Target, a DUF4145 domain-containing protein from Streptomyces: MLTLLCNWCKHDSVFVRHAAVSTLPSGGGGSTYTYKTITMDQVWPPRTPRELAPEAPSIVREVFAEAALAEAAGAYRLAGIGYRATVEQIVKEKGAAGSNLAQKILALSGMGVPQDIVNAFHEARFVGNDSAHDALAYSAEEIADIAELIHEAVLVLYVQPAQREAMAQQRAARRTAAKQSSR

Starting binder, a 72-residue minibinder: EELFFSGDSFKIIEFEDADGTIAVIFRRKNGKPTVTIIYEEGADPEIVQDLIRFFEELKEENNFTLYIRKVD

Predicted starting complex, target first:
């Protein structure tokens, strides 16, 4: 039997009783595994989590939003992992070639991504991957820096191209309207 | 036993494992309850599989969207 309890209060908490293990006793083992998860306080914020521009693909925005929720809640290790997942999604959406994340990030250079942004994606990769035991890599400042660099990457990869396309469409529409009205 | 939260609140459950991060994020997206299971490679696969099975079964009885995100 699985019971989810939500204790609504200023410090919202969720007890996931029997959630992780109760599916294991196929032989009627008798004992129910109880796993208490001490949730971090939800900051009912005055602060809103970060958001990416709507020009970014919805999957990229969703992964980023999840990482931003973790950042707002002070769960910086989870936030770092989430921002790395955002970078993985961006390189996947751009069709970057490579057998691993590092090669895919390098491929972005051939797509016009500034080197500073490529370097930032490597920083995000390290937070979630290679030197996982460095507690300082999960500081609030490091996480915020990675988030801001991802935001800048989205500006270059998605927002600016969409703005250029919109301008081209407006110019074409004005030319069409001018032809129709001038004669 | 519904996985709902009032307003724009959200909840995060972190599982404290020795070798990996496993977390479940509960939030609303456009008014719809959304659950994300996120874990890094190397996390305890038994816990991850139990979580996935649990929330997949809950979808039969509840109206929420489930995402599963593995992070290399």
């Amino acid at each position: 039997m699985l019971t989810l309890l939500c204790n609504w209060c200023k410090h919202d908490s969720v007890f996931v009783r029997h959630a992780a293990v109760s599916t294991l006793p196929s032989g009627g083992g008798g004992s129910t595994y109880t796993y208490k998860t001490i949730t971090m306080d939800q900051v009912w914020p005055p602060r809103t989590p970060r958001e990416l521009a709507p020009e970014a693909p919805s999957i990229v925005r969703e992964v980023f939003a999840e990482a931003a929720l973790a950042e707002a809640a002070g769960a910086y290790r989870l936030a770092g992992i989430g921002y790395r997942a955002t970078v993985e999604q961006i390189v996947k959406e751009k069709g970057a070639a490579g057998s691993n994340l590092a090669q895919k990030i390098l491929a972005l250079s051939g797509m016009g991504v500034p080197q500073d942004i490529v370097n930032a994606f490597h920083e995000a990769r390290f937070v979630g991957n290679d030197s996982a035991h460095d507690a300082l890599a999960y500081s609030a400042e490091e996480i915020a820096d990675i988030a801001e660099l991802i935001h800048e990457a989205v500006l270059v990869l998605y927002v600016q191209p969409a703005q250029r396309e919109a301008m081209a469409q407006q110019r074409a529409a004005r030319r069409t309207a001018a032809k129709q009205s001038s004669r | 036993e519904e996985l709902f939260f009032s307003g724009d609140s959200f909840k995060i459950i972190e599982f404290e494992d020795a070798d990996g991060t496993i977390a479940v994020i509960f939030r609303r997206k456009n008014g719809k309850p959304t659950v994300t299971i996120i874990y890094e490679e190397g996390a305890d696969p038994e816990i991850v599989q139990d979580l996935i099975r649990f929330f997949e079964e809950l979808k039969e009885e509840n109206n929420f969207t489930l995402y599963i995100r593995k992070v290399d």

The site centered on a helical face of the target, with acidic E62 and E66, a nonpolar stretch including L69, A70, A73, L78 and I81, and basic R77 and R84. A target strand carrying Y35 and T37 lay alongside. The binder, built of four strands and a helix, met this surface mainly with its strands and loops. All structures and outcomes here were computed, so they are predictions of binding rather than measurements. Each candidate was compared with its parent, the best design up to that point, and every mutation refers to the binder.

## Candidate 1: positions 10 and 50

F10→H/D50→Q changed a loop residue that rested on target Q42, L69 and A73, and a helix residue that hydrogen-bonded to target T23 and touched L24. The calculation disfavored the pair, and the starting design remained the parent. The model could not place this binder reliably. A polar histidine may have suited L69 and A73 poorly, though the lost aspartate could also have mattered.

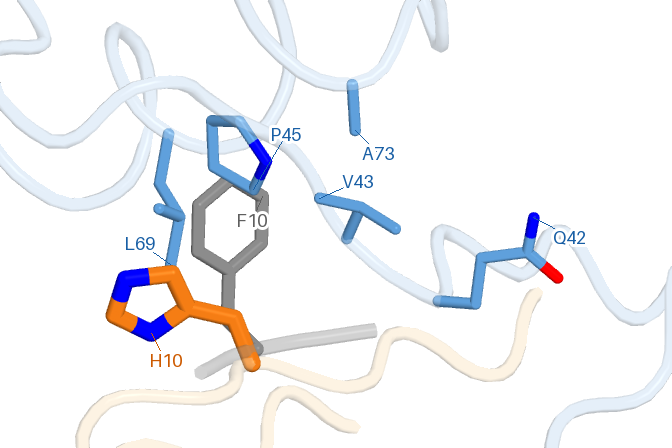
F10→H near target Q42, L69 and A73, with the old side chain gray, the new one orange and target residues blue. The close-ups each come from a single predicted structure, whose polar contacts are dashed; the text counts only contacts that most of the models share.

## Candidate 2: positions 23 and 40

In A23→V/E40→D, the alanine of the second strand had lain against target L78, and the glutamate of the third against I81. The modelled interaction got weaker, with no dependable binding arrangement, and both mutations were dropped. Valine could have crowded L78, or the shorter aspartate could have fallen short of I81.

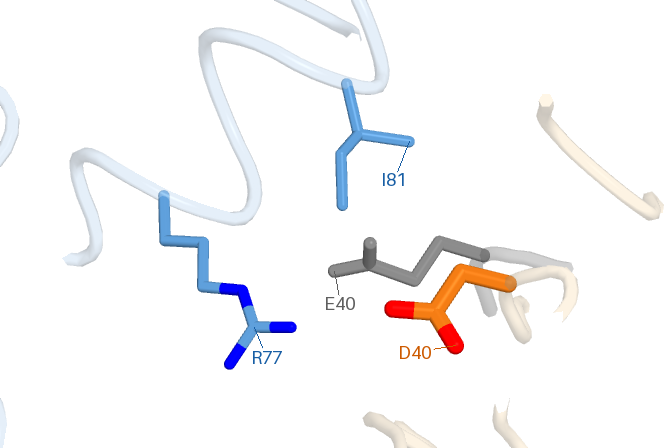
E40→D beside target R77 and I81.

## Candidate 3: positions 23 and 54

A23→V/F54→A made the same change opposite target L78 and trimmed a helix phenylalanine that had touched target L2 and L4. This was disfavored too, and again the binder's placement was uncertain. The shared valine cast suspicion on position 23, but it had not been tested alone.

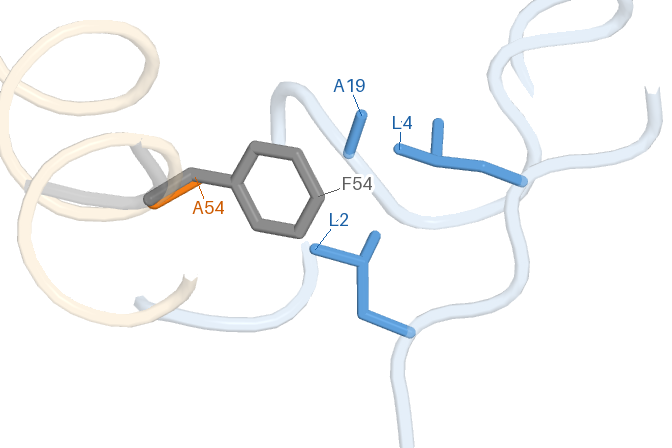
F54→A laid onto the parent's pose, with target L2, L4 and A19.

## Candidate 4: positions 21 and 54

T21→I/F54→E replaced a loop threonine, which hydrogen-bonded to target R77 and leaned on I81, along with the phenylalanine at target L2 and L4. The modelled interaction got stronger, and this candidate became the parent.

In a shifted pose, binder I21 nestled against target R77, L78 and I81, and binder F5 reached target T39. Binder E54 made no lasting contact. Isoleucine plausibly suited the two aliphatic residues and the carbon chain of R77 better than a hydroxyl had, although either mutation could have produced the gain.

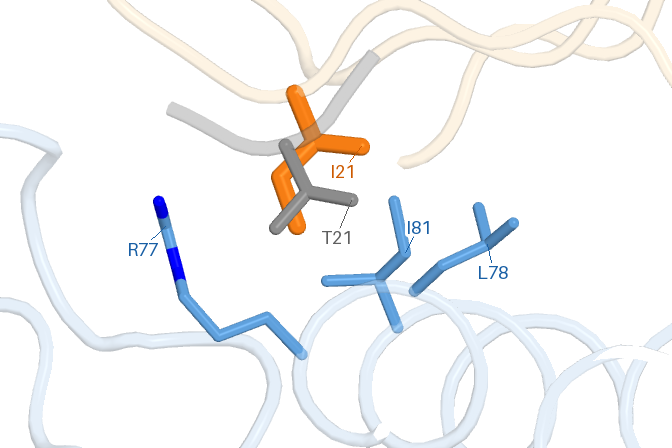
T21→I among target R77, L78 and I81.

## Candidate 5: position 67

Y67→R altered a fourth-strand tyrosine that only grazed target E62 and E66. The calculation was essentially indifferent, so the parent stayed. The arginine formed a salt bridge with target E62, and a shift in pose brought binder V71 against target R84. An exposed ion pair may earn little more than it costs to strip water from its charges.

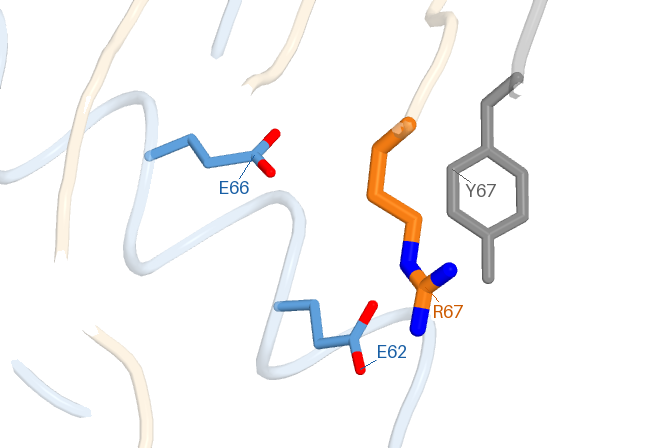
Y67→R next to target E62 and E66.

## Candidate 6: position 69

R69→N removed a fourth-strand arginine that lay across target V63 and E66 and formed a salt bridge with E66. The modelled interaction got much weaker, and no credible complex emerged. As a lone mutation, this showed that the predicted interface depended on binder R69. Short, neutral asparagine presumably supplied neither the reach to V63 nor the charge for E66.

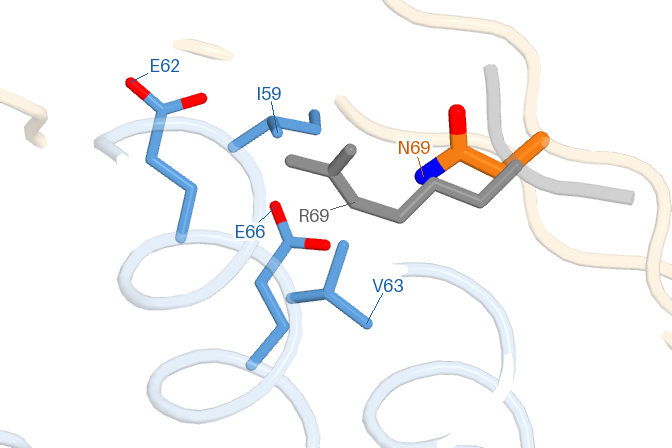
R69→N with target I59, E62, V63 and E66.

## Candidate 7: positions 17 and 21

D17→M/I21→Y exchanged a loop aspartate, hydrogen-bonded to the backbone and side chain of target T34, and the isoleucine on target R77, L78 and I81. Predicted binding was about unchanged, and the parent was retained.

Binder Y21 kept the isoleucine's partners, while M17 merely brushed target T32 and Y33. The pose moved, trading contacts elsewhere. The patch around target I81 apparently had room for a ring, unless the two mutations offset each other.

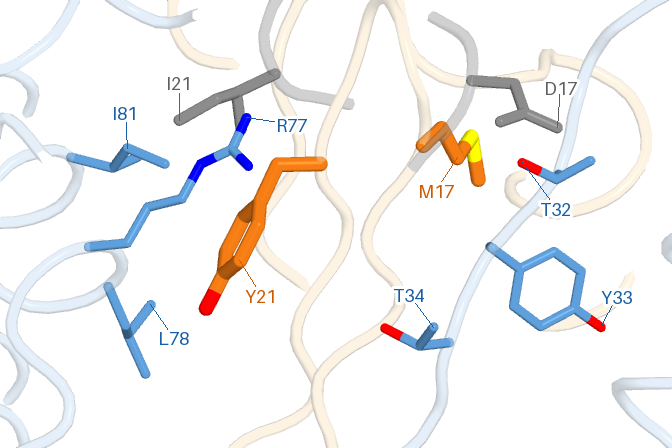
I21→Y and D17→M with target T32, Y33, T34, R77, L78 and I81.

## Candidate 8: positions 8 and 11

D8→N/K11→T changed a loop residue touching target Q42 and a first-strand lysine lying on target T37. The calculation disfavored the result, and it was set aside. Yet binder N8 gained hydrogen bonds to target Q42, including one between backbones, and T11 bonded to target T39. These contacts did not explain the decline, though losing the lysine's packing may have contributed.

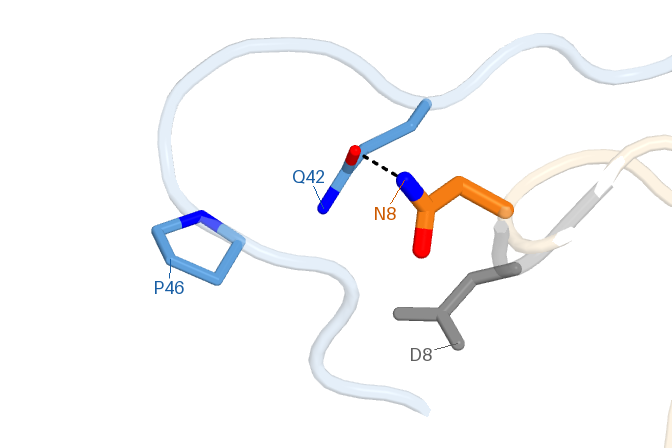
D8→N near target Q42 and P46.

## Candidate 9: position 27

R27→F replaced a second-strand arginine that formed a salt bridge with target E66 and rested on L69. The calculation favored it, making it the new parent.

The phenylalanine lay against both target E66 and L69, while binder I21 lost touch with target L78. A flat nonpolar ring probably covered the leucine and the glutamate's carbon chain well. Binder R69 was still available to pair with E66, which may be why this arginine was expendable.

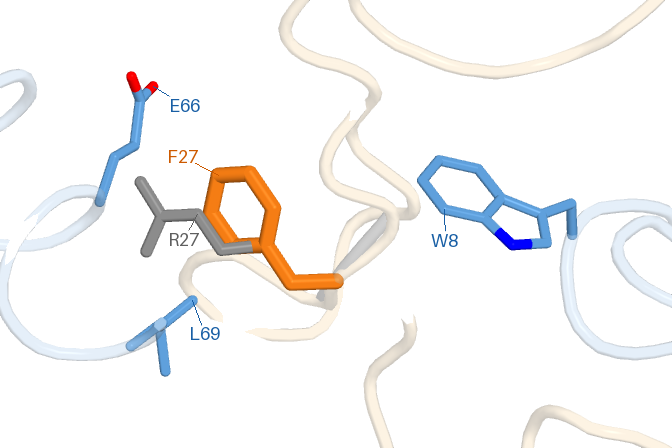
R27→F with target W8, E66 and L69, the parent laid onto the new pose.

## Candidate 10: positions 2 and 23

E2→V/A23→K combined a change at a loop residue that had no regular target partner with one at the alanine facing target L78. The modelled interaction weakened sharply, leaving the binder without a well-defined position, and the parent stood. Lysine was the likelier cause, since it put a long, charged side chain where a methyl group had met a leucine.

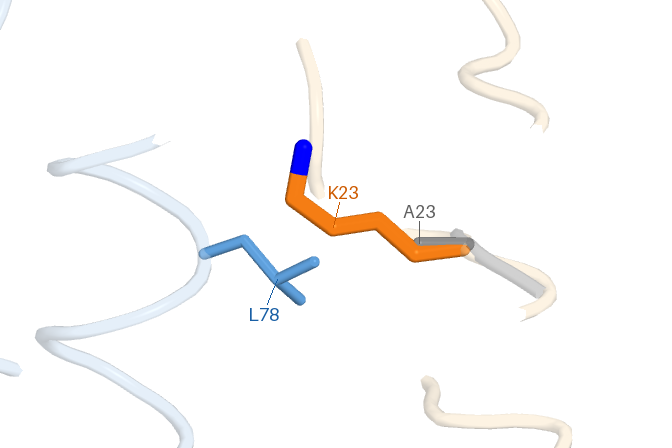
A23→K laid onto the parent's pose, opposite target L78.

## Candidate 11: positions 27 and 58

F27→L/L58→E altered the ring on target E66 and L69 and a helix leucine that lay away from the interface. It was strongly disfavored, and the model settled on no trustworthy pose. Leucine may have covered less of the target than phenylalanine. Alternatively, a charge at position 58 may have disturbed the binder's own core.

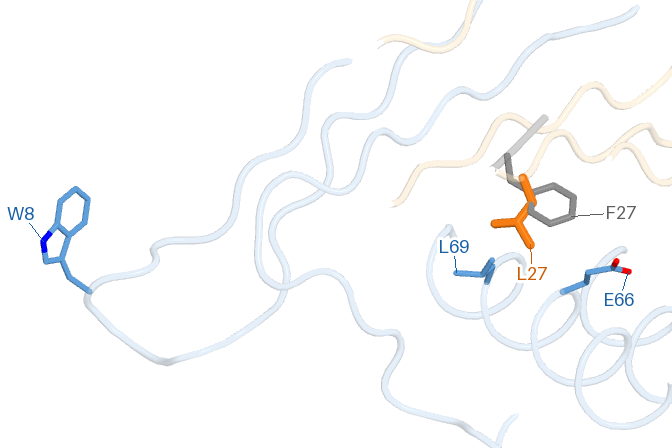
F27→L with target W8, E66 and L69.

## Candidate 12: positions 23 and 67

A23→I/Y67→R revisited the alanine on target L78 and the tyrosine at the fringe of target E62 and E66. The modelled interaction became far weaker, and neither mutation was kept.

Binder R67 formed salt bridges with both glutamates, but I23 had no consistent partner. As the pose shifted, binder I12 left target A70, I21 left R77 and F27 left E66. Because Y67→R alone had been neutral in an earlier parent, the bulkier residue at 23 probably displaced the sheet.

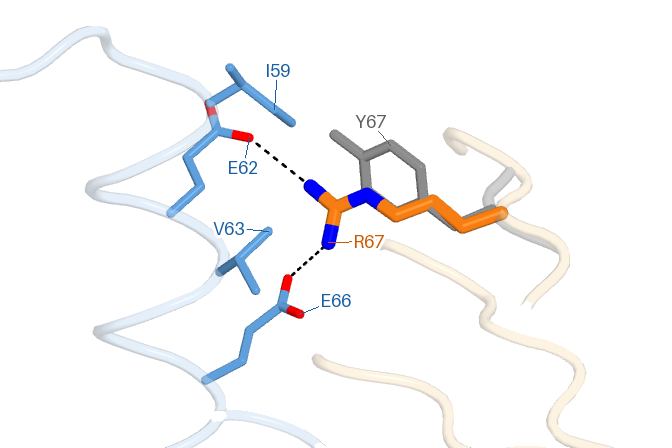
Y67→R with target I59, E62, V63 and E66, the parent laid onto the new pose.

## Candidate 13: positions 8 and 54

D8→S/E54→F changed a loop residue and restored the helix's original phenylalanine; neither old residue held a stable target contact in this parent. The calculation disfavored the pair heavily, and it was discarded. The new residues did not engage the target either, though the pose moved and binder I21 regained target L78. The contacts left this loss unexplained.

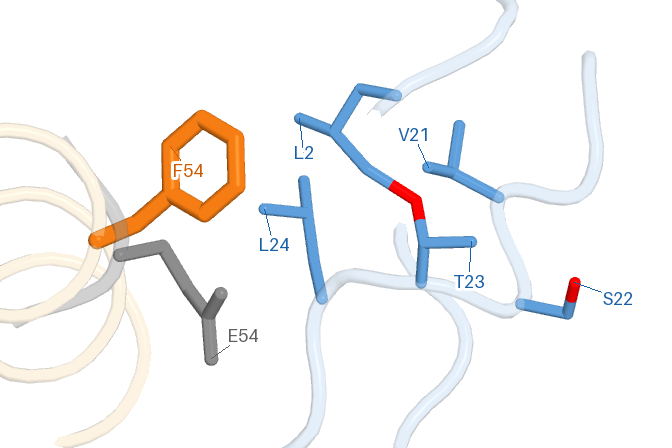
E54→F with target L2, V21, S22, T23 and L24.

## Candidate 14: positions 26 and 58

F26→D/L58→V concerned hydrophobic residues in the second strand and the helix, neither in regular contact with the target. Predicted binding fell steeply, with no convincing placement, so the parent was unchanged. These residues may have held the helix against the sheet, a role that a charged aspartate and a smaller valine would fill poorly.

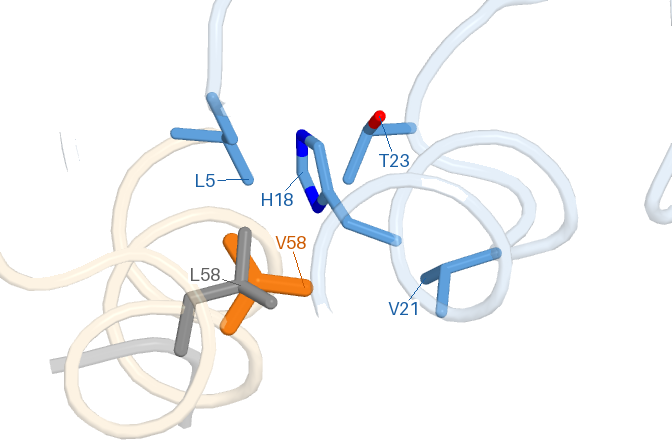
L58→V laid onto the parent's pose, with target L5, H18, V21 and T23.

## Candidate 15: positions 23 and 57

A23→G/E57→K removed the methyl group touching target L78 and reversed the charge of a helix residue outside the interface. The modelled interaction strengthened, and both mutations passed into the next parent.

Binder G23 only skimmed target L78, and K57 found no partner. In the adjusted pose, binder E14 met target A75, E16 met K36 and I21 returned to L78, while I12 slipped off L78 and R69 lost its packing on E66. Glycine may have let the sheet settle closer, consistent with the declines whenever this residue was enlarged. A contribution from K57 could not be excluded.

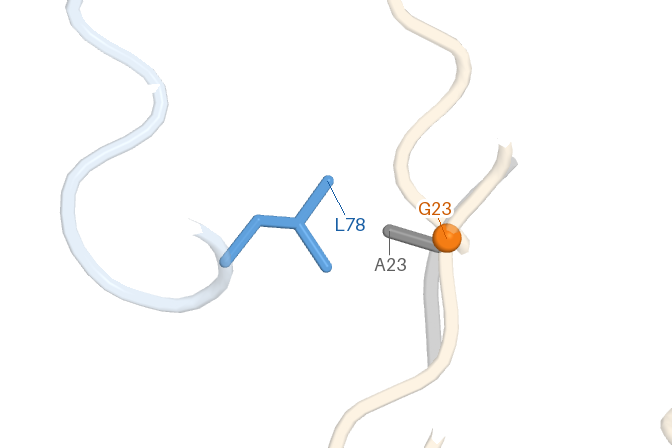
A23→G opposite target L78.

## Candidate 16: position 10

F10→Y added a hydroxyl to the loop phenylalanine, which in this parent packed against target M40, L69 and A73 and shared a backbone hydrogen bond with M40. The calculation strongly disfavored it, and the parent remained.

The tyrosine still touched target M40 and A73 but lost L69 and the backbone bond. The pose shifted, and binder S9, E16 and I25 lost their contacts with target D41, K36 and L69, respectively. This nonpolar pocket seemed unable to accommodate the extra length or polarity.

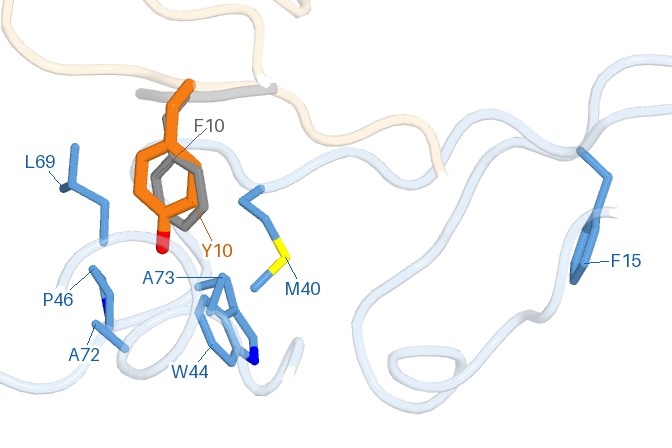
F10→Y among target M40, W44, L69 and A73.

## Candidate 17: positions 47 and 72

I47→F/D72→R enlarged a helix residue resting on target Y33 and reversed the terminal aspartate, whose backbone hydrogen-bonded to target E88 despite their like charges. The modelled interaction got much weaker, and with no reliable pose the pair was abandoned. Arginine might have complemented E88, but it could also have been repelled by target R84, or the phenylalanine could have been too bulky.

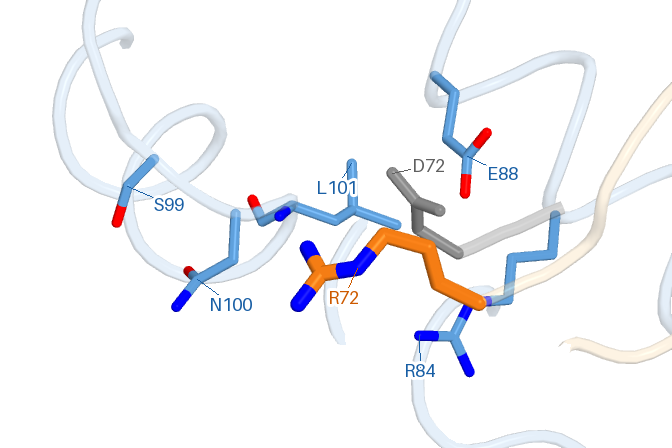
D72→R laid onto the parent's pose, near target R84 and E88.

## Candidate 18: position 10

F10→P replaced the aromatic ring on target M40, L69 and A73, at the residue backbone-bonded to M40. This mutation was favored by the calculation and adopted.

Proline kept the backbone bond and the packing on target M40 and L69. With a shift in pose, binder I12 took up target A73, E14 packed on K36, and S9 moved its hydrogen bond to the backbone of D41. Binder F5 and K11 lost target T39 and T37, respectively. Compact and nonpolar, unlike histidine or tyrosine, proline may have fitted the pocket while stiffening the loop leading into the first strand.

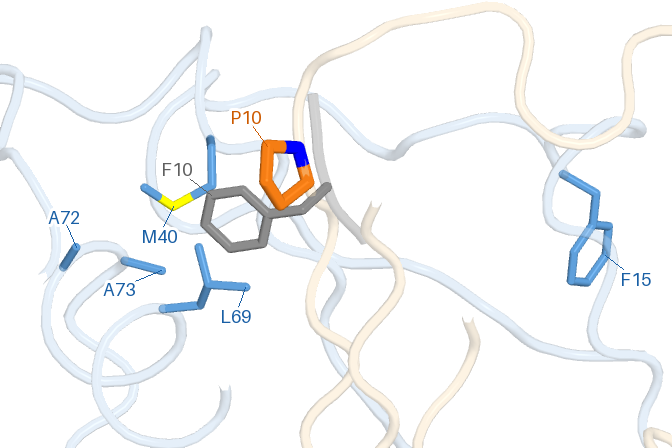
F10→P with target F15, M40, L69, A72 and A73.

## The resulting design

Candidate 18 was the best overall: EELFFSGDSPKIIEFEDADGIIGVIFFRKNGKPTVTIIYEEGADPEIVQDLIREFEKLKEENNFTLYIRKVD

It carried F10→P/T21→I/A23→G/R27→F/F54→E/E57→K. The calculation favored it far above the starting design and placed it on the target with confidence.

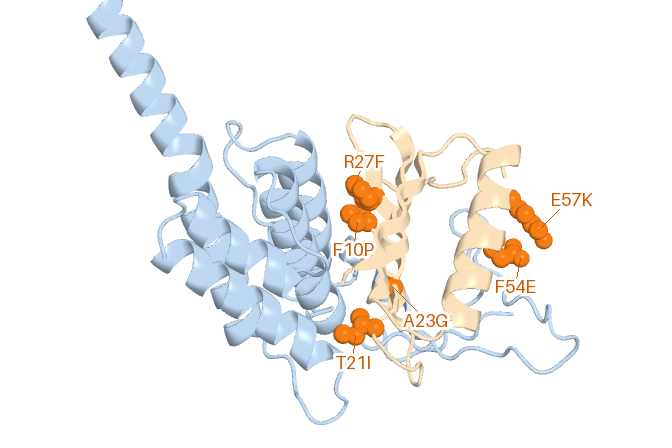
The whole final complex, with the target pale blue, the binder pale orange and side chains that differ from the start as orange spheres.

## What the target favored

The predictions favored a binder that paired with the target's strand and covered the neighboring helices. Binder P10, I12, E14 and E16 made backbone hydrogen bonds to target M40, I38, K36 and T34, respectively, and E14 added a salt bridge to K36. Binder I13, F15 and I47 covered the area around target Y33 and Y35.

On the helical face, the favored binder side chains were mostly nonpolar: proline at 10 and isoleucine at 12 for target L69, phenylalanine at 27 over E66 and L69, and isoleucine or perhaps tyrosine at 21 for R77, L78 and I81. Binder I38 and V71 also rested on target I81. The clearest need for charge was binder R69, paired with target E66, while K29 paired with E62. Position 23 appeared to need a minimal side chain, though it was always mutated alongside another position.

The predictions argued against bulk at binder position 23, polar rings at 10 and a short, neutral residue at 69. More tentatively, they favored keeping binder F26, E54 and L58, although none held a steady target contact. Extra salt bridges or hydrogen bonds at the rim brought no predicted gain in the candidates built with R67 or N8.